Biochemist: What surface does the binder cover on this target, a DUF6924 domain-containing protein from Dactylosporangium? Here are the sequences.

Target: MLPEVSEEHGLLVRTDFSDDAAWDELCVHLQQILDNIHAILLPIDNPDHVGLTPAGLAGRITQSDVSHAFLADHVTFSDPERPLVAVDLYDDPGRAVRVTPAGFLNVQAGLTAGNVLFWEIAAHWTAEQGIYRQGVVSPPPYTNPHL

Starting minibinder: MDEEEFARFFLETFVVLVDRKRRKRERRGRSGELSDHSLIMLASIAAVYARLYFDNGGDGFILRFLRRRRR

A model of the two together, with the target as the first chain:
């Protein structure tokens, strides 16, 4: 069961528990990004969510006013770019796209304000090889240090 | 940057974002009334969008959606 959240929070659910220091650093970084729009990060650090998928998250969110959320999963912690999983909870519950911290502000701001719809971000995703990095002219190559 | 043009863009953007947020809340059966925190957040977002627009190096992708309902 996830806690009750405000529709204006940046909801971030931890699903990989292998690296506490990386999680703590990620939360500090993402909150610094959200400070640009006076938004509050709500990090959920509960081991009961280990391995939680986008579909699983969509099935557990019962608040009608939460339109999206983010997961930090094993890829988030293994890839130096720290790509989050953005999860739709409104139009297409469980639909997911990868978003790095570089794109996090625009995704959080755009979805929260209603400026952009999740499928519009997802359509842009397909053209950009599956990772939204907002603000890069030529996105850096995806690198998994465990390959 | 022309301060008058910046202020006009900021205010027009803020009005659009407030309207969209109110409509989003209403579609979900909530009051369309926004808290002070929500208004501050939307004003901050409008300021970020205005800076991106006038700095000409911002995210053109996100800015194009400000007008999707007008046409």
């Amino acid at each position: 069961m996830l806690p009750e959240v405000s529709e204006e929070h940046g909801l971030l659910v931890r699903t990989d528990f292998s690296d506490d220091a990386a999680w703590d650093e990620l939360c500090v970084h993402l909150q610094q990004i959200l400070d640009n729009i006076h938004a509050i990060l709500l990090p959920i650090d509960n081991p009961d969510h280990v391995g939680l998928t986008p579909a699983g998250l969509a099935g557990r969110i019962t608040q009608s006013d939460v339109s999206h959320a983010f997961l930090a999963d094993h890829v988030t912690f293994s890839d130096p770019e720290r790509p989050l999983v953005a999860v739709d909870l409104y139009d297409d519950p469980g639909r997911a796209v990868r978003v790095t911290p570089a794109g996090f502000l625009n995704v959080q701001a755009g979805l929260t304000a209603g400026n952009v719809l999740f499928w519009e971000i997802a359509a842009h995703w397909t053209a950009e090889q599956g990772i939204y990095r907002q603000g890069v002219v030529s996105p850096p190559p995806y690198t998994n240090p465990h390959l | 940057m022309d301060e008058e043009e910046f202020a006009r863009f900021f205010l027009e953007t803020f009005v659009v974002l407030v309207d969209r947020k109110r409509r989003k809340r209403e579609r979900r059966g909530r009051s369309g009334e926004l808290s002070d925190h929500s208004l501050i957040m939307l004003a901050s977002i409008a300021a970020v969008y205005a800076r991106l627009y006038f700095d000409n190096g911002g995210d053109g992708f996100i800015l194009r959606f400000l007008r999707r309902r007008r046409r």

Structural biologist: The binder's first helix lies across target loops carrying Glu7, Asp65 and Tyr90. Its second covers Ile37, His38 and Ala109 to Ala113, and its third meets Asn115, Val116 and Glu120. All structures and binding outcomes here are predictions, with nothing measured. Each design mutates the best binder so far, the template, and is compared with it.

Biochemist: What does aspartate 59 to proline do?

Structural biologist: Computed binding goes down. Neither residue keeps a hold on the target from this loop, but the binder repositions and its Arg20 loses a hydrogen bond to target Asn115. Proline may restrict the loop leading into the third helix.

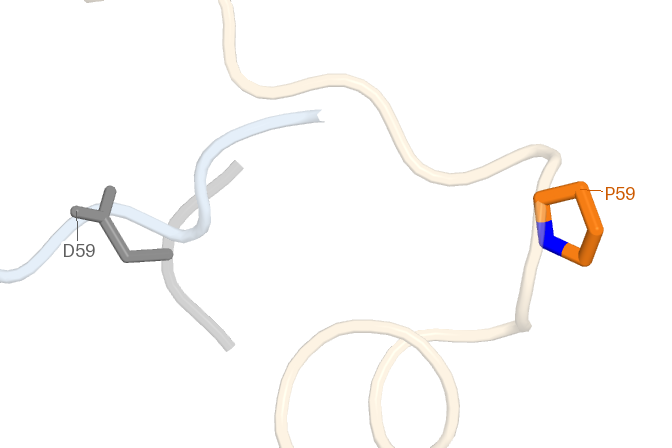
Aspartate 59 to proline, with the old binder overlaid on the new pose, old side chain gray and new orange; target residues, blue in close-ups, are too distant to appear. Throughout, dashed lines are the polar contacts of just the one model drawn; a bond that most other predictions lack is treated as absent in the text.

Biochemist: And isoleucine 62 to methionine, in the third helix?

Structural biologist: Computed binding is about level. Methionine keeps the backbone hydrogen bond to target Asn115 and the contact with Val116, and also reaches Asn106. That reach apparently adds little, and isoleucine stays.

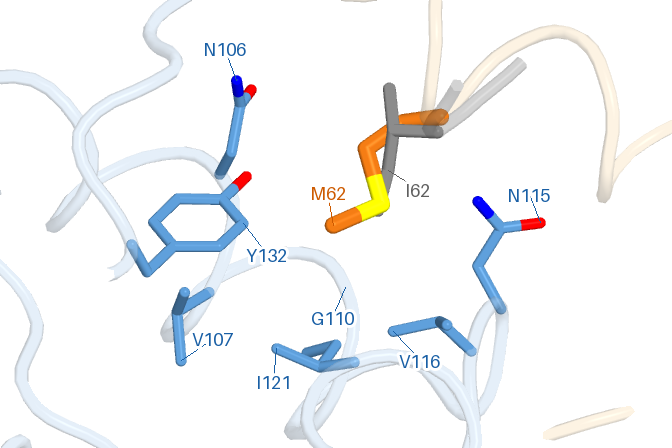
Isoleucine 62 to methionine, with target Asn106, Asn115 and Val116.

Biochemist: What about aspartate 59 to glutamate?

Structural biologist: It underperforms in silico. Glutamate finds no lasting partner either, yet the binder moves, and its Tyr49 loses a hydrogen bond to target Asn115. Since the charge is preserved, aspartate's shorter shape may suit the loop, though the contacts cannot establish that.

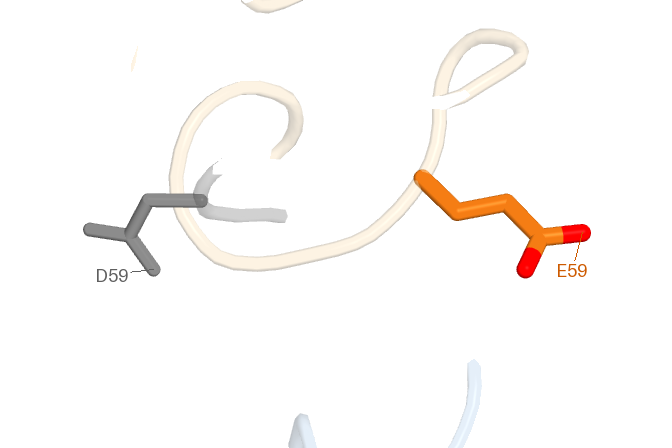
Aspartate 59 to glutamate, with the old binder overlaid on the new pose and no target residue within range.

Biochemist: How does leucine 17 to threonine fare, in the first helix?

Structural biologist: Computed binding drops sharply. Leucine only grazes target Ala113 and Asn115, and threonine rests against Ala113. Further along, however, binder Arg20 and Lys24 lose hydrogen bonds to Asn115 and Leu111, and Lys21 loses its salt bridge to Glu7. Threonine is more polar and less comfortable in helices, so it may unsettle this whole stretch.

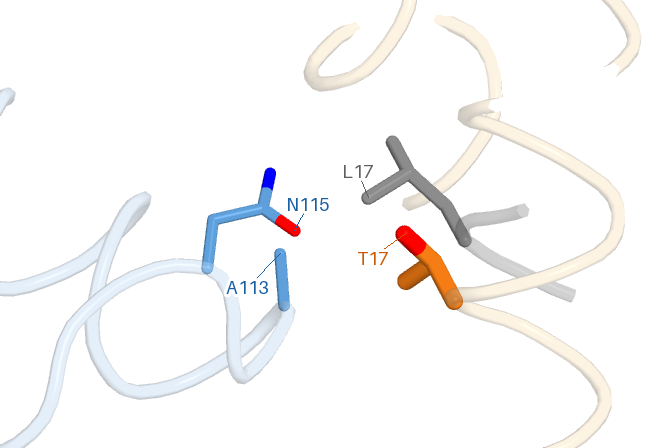
Leucine 17 to threonine, with target Ala113 and Asn115.

Biochemist: Take lysine 21 to methionine together with tyrosine 49 to methionine.

Structural biologist: That design underperforms the template in silico. In the first helix, Met21 still touches target Glu7 but lacks lysine's salt bridge and its hydrogen bond to the Thr112 backbone. In the second, Met49 only brushes Asn115, which tyrosine hydrogen-bonded, and the binder settles differently. Both mutations remove polar groups from polar partners, so either could be responsible.

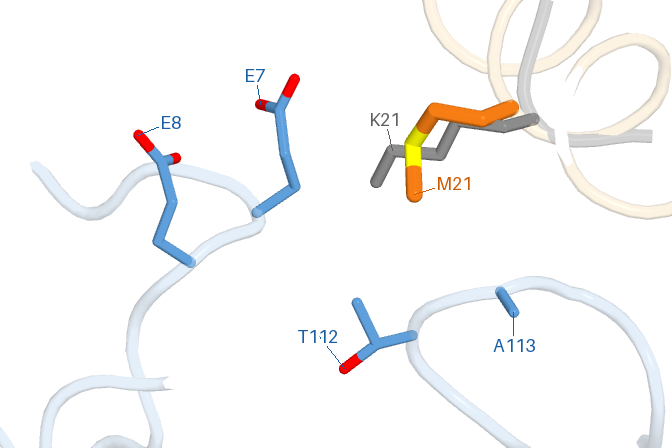
Lysine 21 to methionine, with target Glu7, Glu8, Thr112 and Ala113.

Biochemist: Suppose we combine lysine 24 to glutamate with leucine 66 to phenylalanine.

Structural biologist: Down goes computed binding. From the first helix, lysine donates hydrogen bonds to target Ser67 and the Leu111 backbone; glutamate cannot, and merely skims Thr112. In the third helix, Phe66 stays against Asn115 but loses the backbone hydrogen bond as the binder moves. Reversing a charge near an acidic surface is a plausible cause, but it isn't isolated.

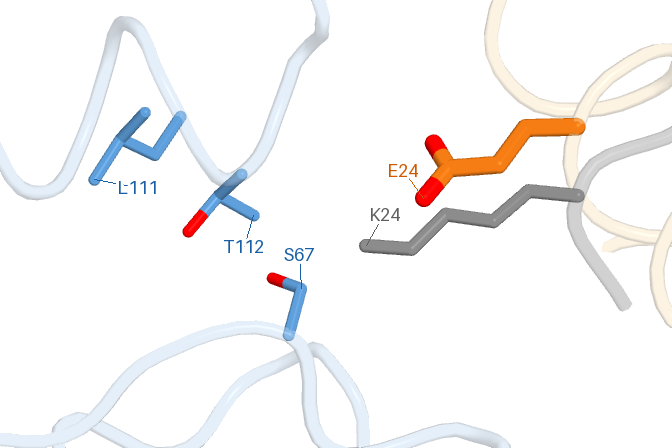
Lysine 24 to glutamate, with target Ser67, Leu111 and Thr112.

Biochemist: What happens with phenylalanine 65 to tryptophan?

Structural biologist: In silico, it underperforms. Tryptophan keeps this third-helix position against target Val116 and Glu120 but leaves Asn115, and binder Ile62 comes away from Val116. The larger ring may crowd its neighbor off that hydrophobic side chain.

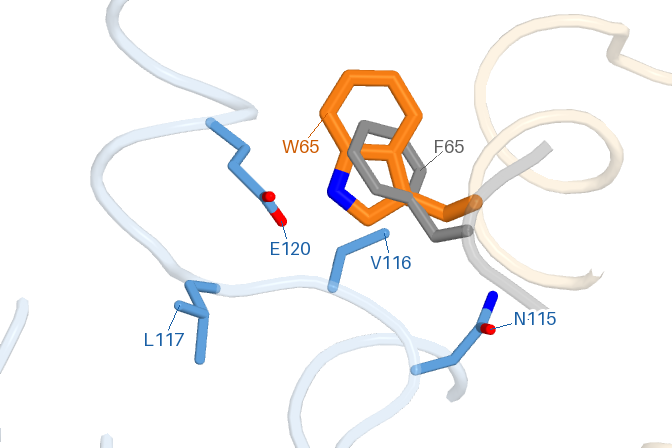
Phenylalanine 65 to tryptophan, with target Asn115, Val116 and Glu120.

Biochemist: And arginine 28 to histidine, late in the first helix?

Structural biologist: Computed binding goes up, and this becomes the template. Histidine keeps arginine's contacts with target Asp65, Ser67 and Tyr90 and its hydrogen bond to the Ser64 backbone, while its own backbone also bonds to Ser64. Binder Lys24 now touches Gly114, and the Arg27 backbone bonds to Tyr90. The compact polar ring probably lets the helix sit closer.

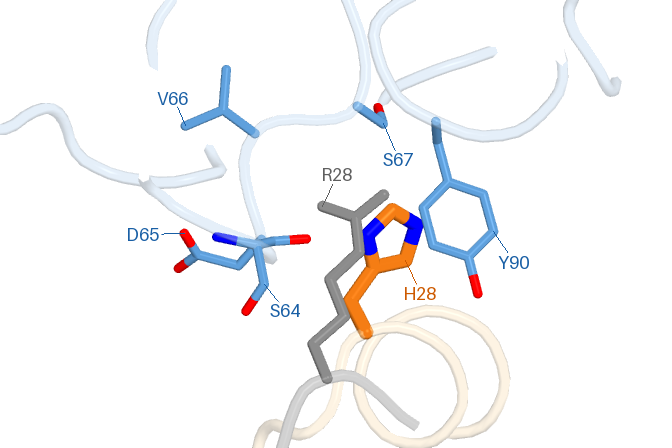
Arginine 28 to histidine, with target Ser64, Asp65, Ser67 and Tyr90.

Biochemist: In the same helix, what does arginine 20 to aspartate do?

Structural biologist: It underperforms badly in silico. Aspartate touches target Gly114 and Asn115 but lacks arginine's hydrogen bond to Asn115. The binder is displaced, and its Ile62 loses both Asn115 and Val116. A short, negative side chain seems a poor substitute for a long hydrogen-bond donor.

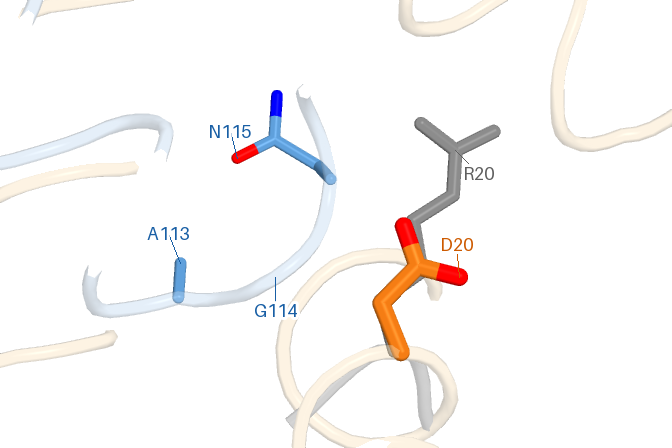
Arginine 20 to aspartate, with target Ala113, Gly114 and Asn115.

Biochemist: Then how about arginine 20 to alanine?

Structural biologist: Computed binding goes down, though less steeply. Alanine touches target Asn115 without bonding to it and misses Gly114. The binder moves again, breaking the backbone bond from its Ile62 to Asn115. This suggests that losing arginine is costly in itself, and aspartate's charge may add a further penalty.

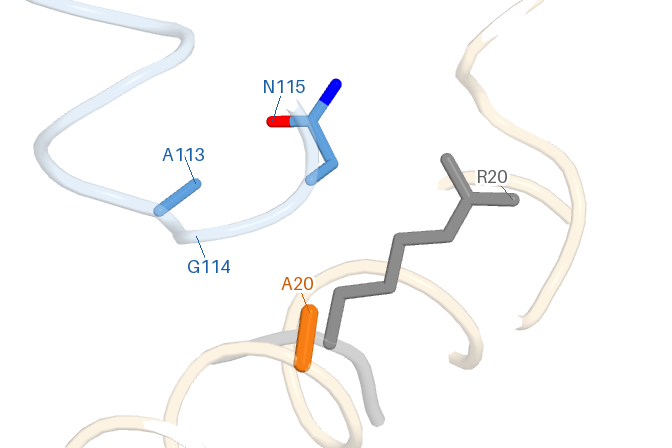
Arginine 20 to alanine, with target Ala113, Gly114 and Asn115.

Biochemist: What comes of isoleucine 62 to leucine?

Structural biologist: It roughly matches the template in silico. Like methionine, leucine adds target Asn106 while keeping Val116 and the backbone bond to Asn115. Similarly sized aliphatic side chains look interchangeable here, and isoleucine remains.

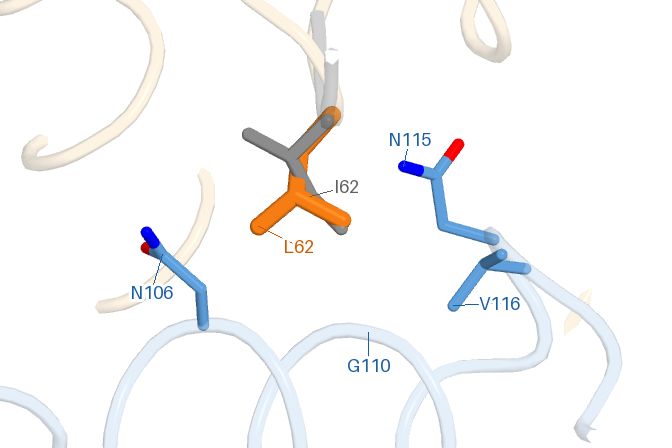
Isoleucine 62 to leucine, with target Asn106, Gly110, Asn115 and Val116.

Biochemist: And valine 48 to isoleucine, in the second helix?

Structural biologist: Computed binding hardly changes. Valine sits at the fringe of target Asn36, Ile37 and Leu105, and isoleucine makes firmer contact with Asn36. An extra methylene beside a polar residue probably offers little, so the template keeps valine.

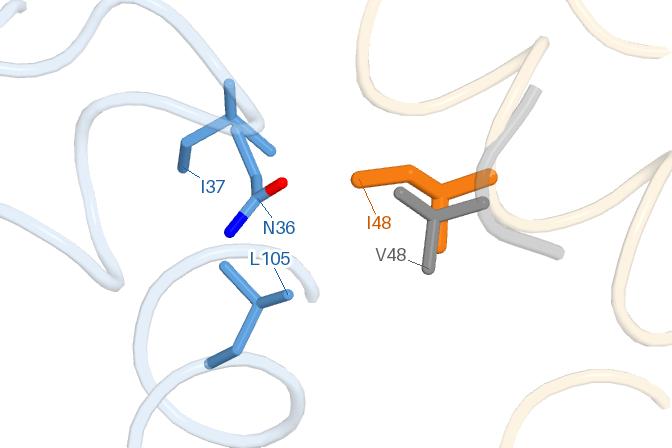
Valine 48 to isoleucine, with target Asn36, Ile37 and Leu105.

Biochemist: Earlier in that helix, what about serine 38 to aspartate?

Structural biologist: Computed binding holds about steady. Serine's hydrogen bond to target Glu8 gives way to two negative charges close together. The contacts don't explain why that is tolerated, although a glutamate on a loop may be free to adjust. Serine stays.

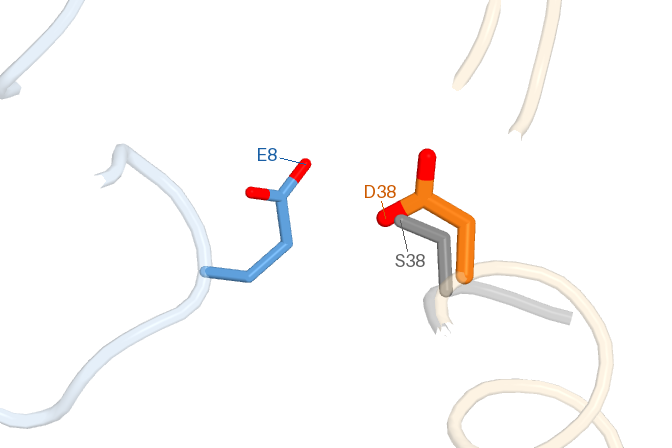
Serine 38 to aspartate, with target Glu8.

Biochemist: Consider histidine 37 to asparagine with aspartate 59 to valine.

Structural biologist: The pair underperforms in silico. In the second helix, position 37 trades target Ile40 for Glu8, while Val59 loses aspartate's faint brush with Val137 and Ser138. The binder moves, and its Arg20 and Lys21 lose their bonds to Asn115 and Glu7. The result fits the other replacements of Asp59, but Asn37 could contribute.

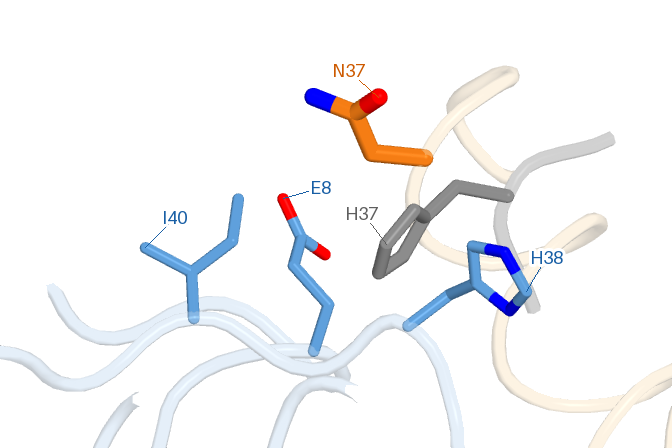
Histidine 37 to asparagine, with target Glu8, His38 and Ile40.

Biochemist: What about isoleucine 62 to phenylalanine plus phenylalanine 65 to methionine?

Structural biologist: This design outperforms the template in silico and replaces it. Phe62 keeps target Val116 and the backbone bond to Asn115, and extends to Asn106, Val107, Gly110, Ile121 and Tyr132. Met65 retains Val116 and Glu120 but gives up Asn115, and the binder reseats. The ring seems to fill a largely hydrophobic hollow, perhaps with flexible methionine making room, but neither mutation can be credited alone.

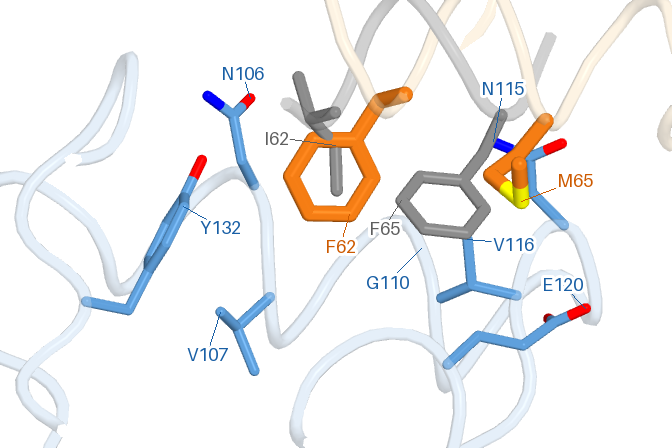
Isoleucine 62 to phenylalanine and phenylalanine 65 to methionine, with target Asn106, Val107, Gly110, Val116, Glu120 and Tyr132.

Biochemist: On that template, how does arginine 20 to leucine do?

Structural biologist: Computed binding falls. Leucine leans on target Asn115 but loses the hydrogen bond and the Gly114 contact. As the binder moves, its Leu66 loses a backbone bond to Asn115, and Arg68 its salt bridge to Glu120. Hydrophobic bulk apparently cannot replace arginine's polar tip.

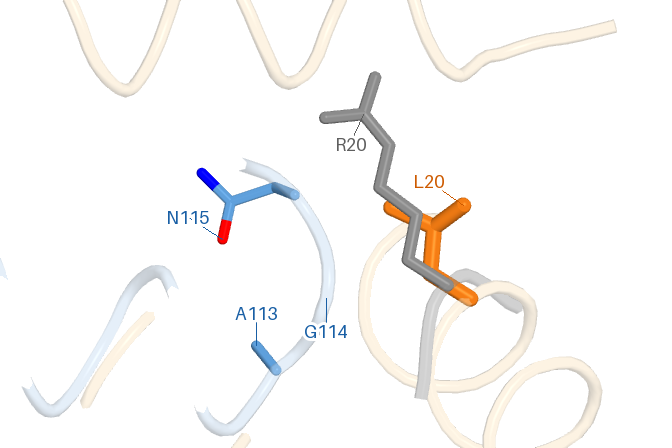
Arginine 20 to leucine, with target Ala113, Gly114 and Asn115.

Biochemist: And methionine 41 to arginine with glycine 57 to phenylalanine?

Structural biologist: Computed binding plunges, and the binder can't be placed reliably, so the new contacts are unknown. In the template, Met41 lies against target Glu8 and Thr112 from the second helix, while loop residue Gly57 has no regular partner. Arginine might bury a charge, or phenylalanine might disrupt a turn that needs glycine; these possibilities can't be separated.

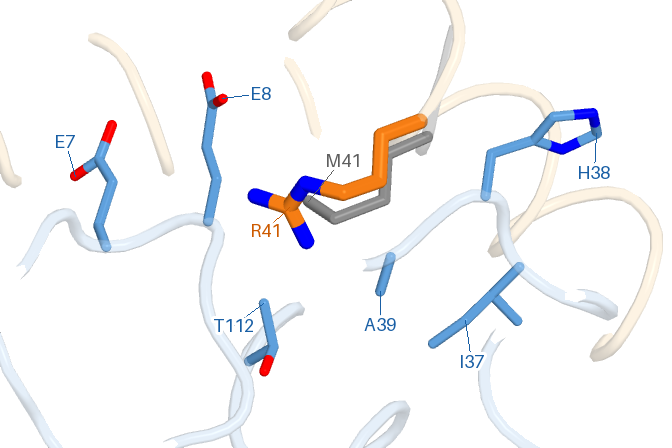
Methionine 41 to arginine, with target Glu7, Glu8, Ile37, His38 and Thr112.

Biochemist: What does lysine 21 to histidine do?

Structural biologist: It outperforms in silico and becomes the template. By this stage lysine no longer bridges to target Glu7, though it touches Ala113 and bonds to the Thr112 and Ala113 backbones. Histidine keeps all that, and also rests against Glu7 and hydrogen-bonds to it. Binder Arg30 and Ser38 engage Glu7 too, although His28 loses a bond to the Ser64 backbone and Ser38 leaves Glu8. The ring probably helps gather partners around Glu7, offering a donor that methionine lacks.

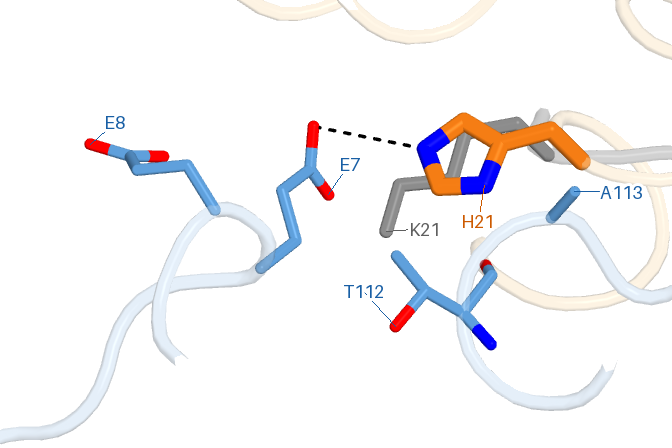
Lysine 21 to histidine, with target Glu7, Glu8, Thr112 and Ala113.

Biochemist: So which design is best overall?

Structural biologist: That last one, carrying His21, His28, Phe62 and Met65. It far outperforms the starting binder in silico, with a confidently predicted interface.

Final minibinder: MDEEEFARFFLETFVVLVDRHRRKRERHGRSGELSDHSLIMLASIAAVYARLYFDNGGDGFFLRMLRRRRR

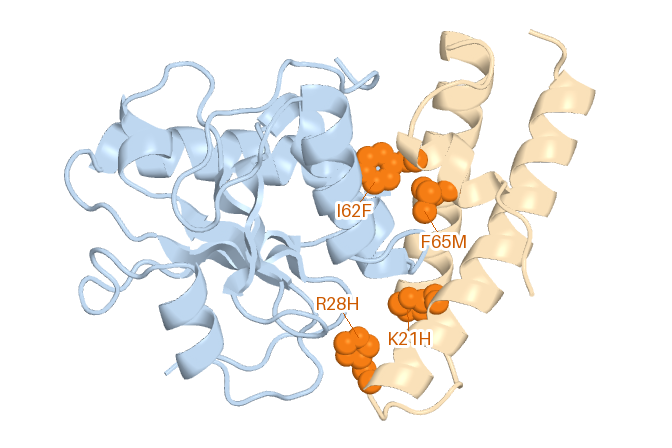
The final complex, with the target pale blue, the binder pale orange and side chains that differ from the start as orange spheres.

Biochemist: What does this target want from a binder?

Structural biologist: The predictions favor hydrogen-bond donors and positive charge along the first helix and the following loop. Binder Arg20 serves target Asn115, Lys24 serves Ser67, and His21, Arg25 and Arg30 surround Glu7, with Arg30 also bridging to Asp65. A compact histidine at 28 suits the surface formed by Asp65, Ser67 and Tyr90.

In the second helix, the modelled interface uses hydrophobic Met41, Leu42 and Ile45 against target Ile37, Ala109, Thr112 and Ala113, with Tyr49 bonding to Asn115. In the third, the predictions favor aromatic Phe62 paired with flexible Met65 around Val116. The binder backbone at 62 and 66 also holds Asn115, and Arg68 pairs with Glu120.

Positions 38 and 48 tolerate the mutations tried. The predictions argue against acidic or nonpolar replacements for Arg20, threonine at 17, tryptophan at 65 and, less cleanly, removing the donors at 21, 24 and 49 or combining Arg41 with Phe57. They also favor keeping Asp59, even though it hardly meets the target.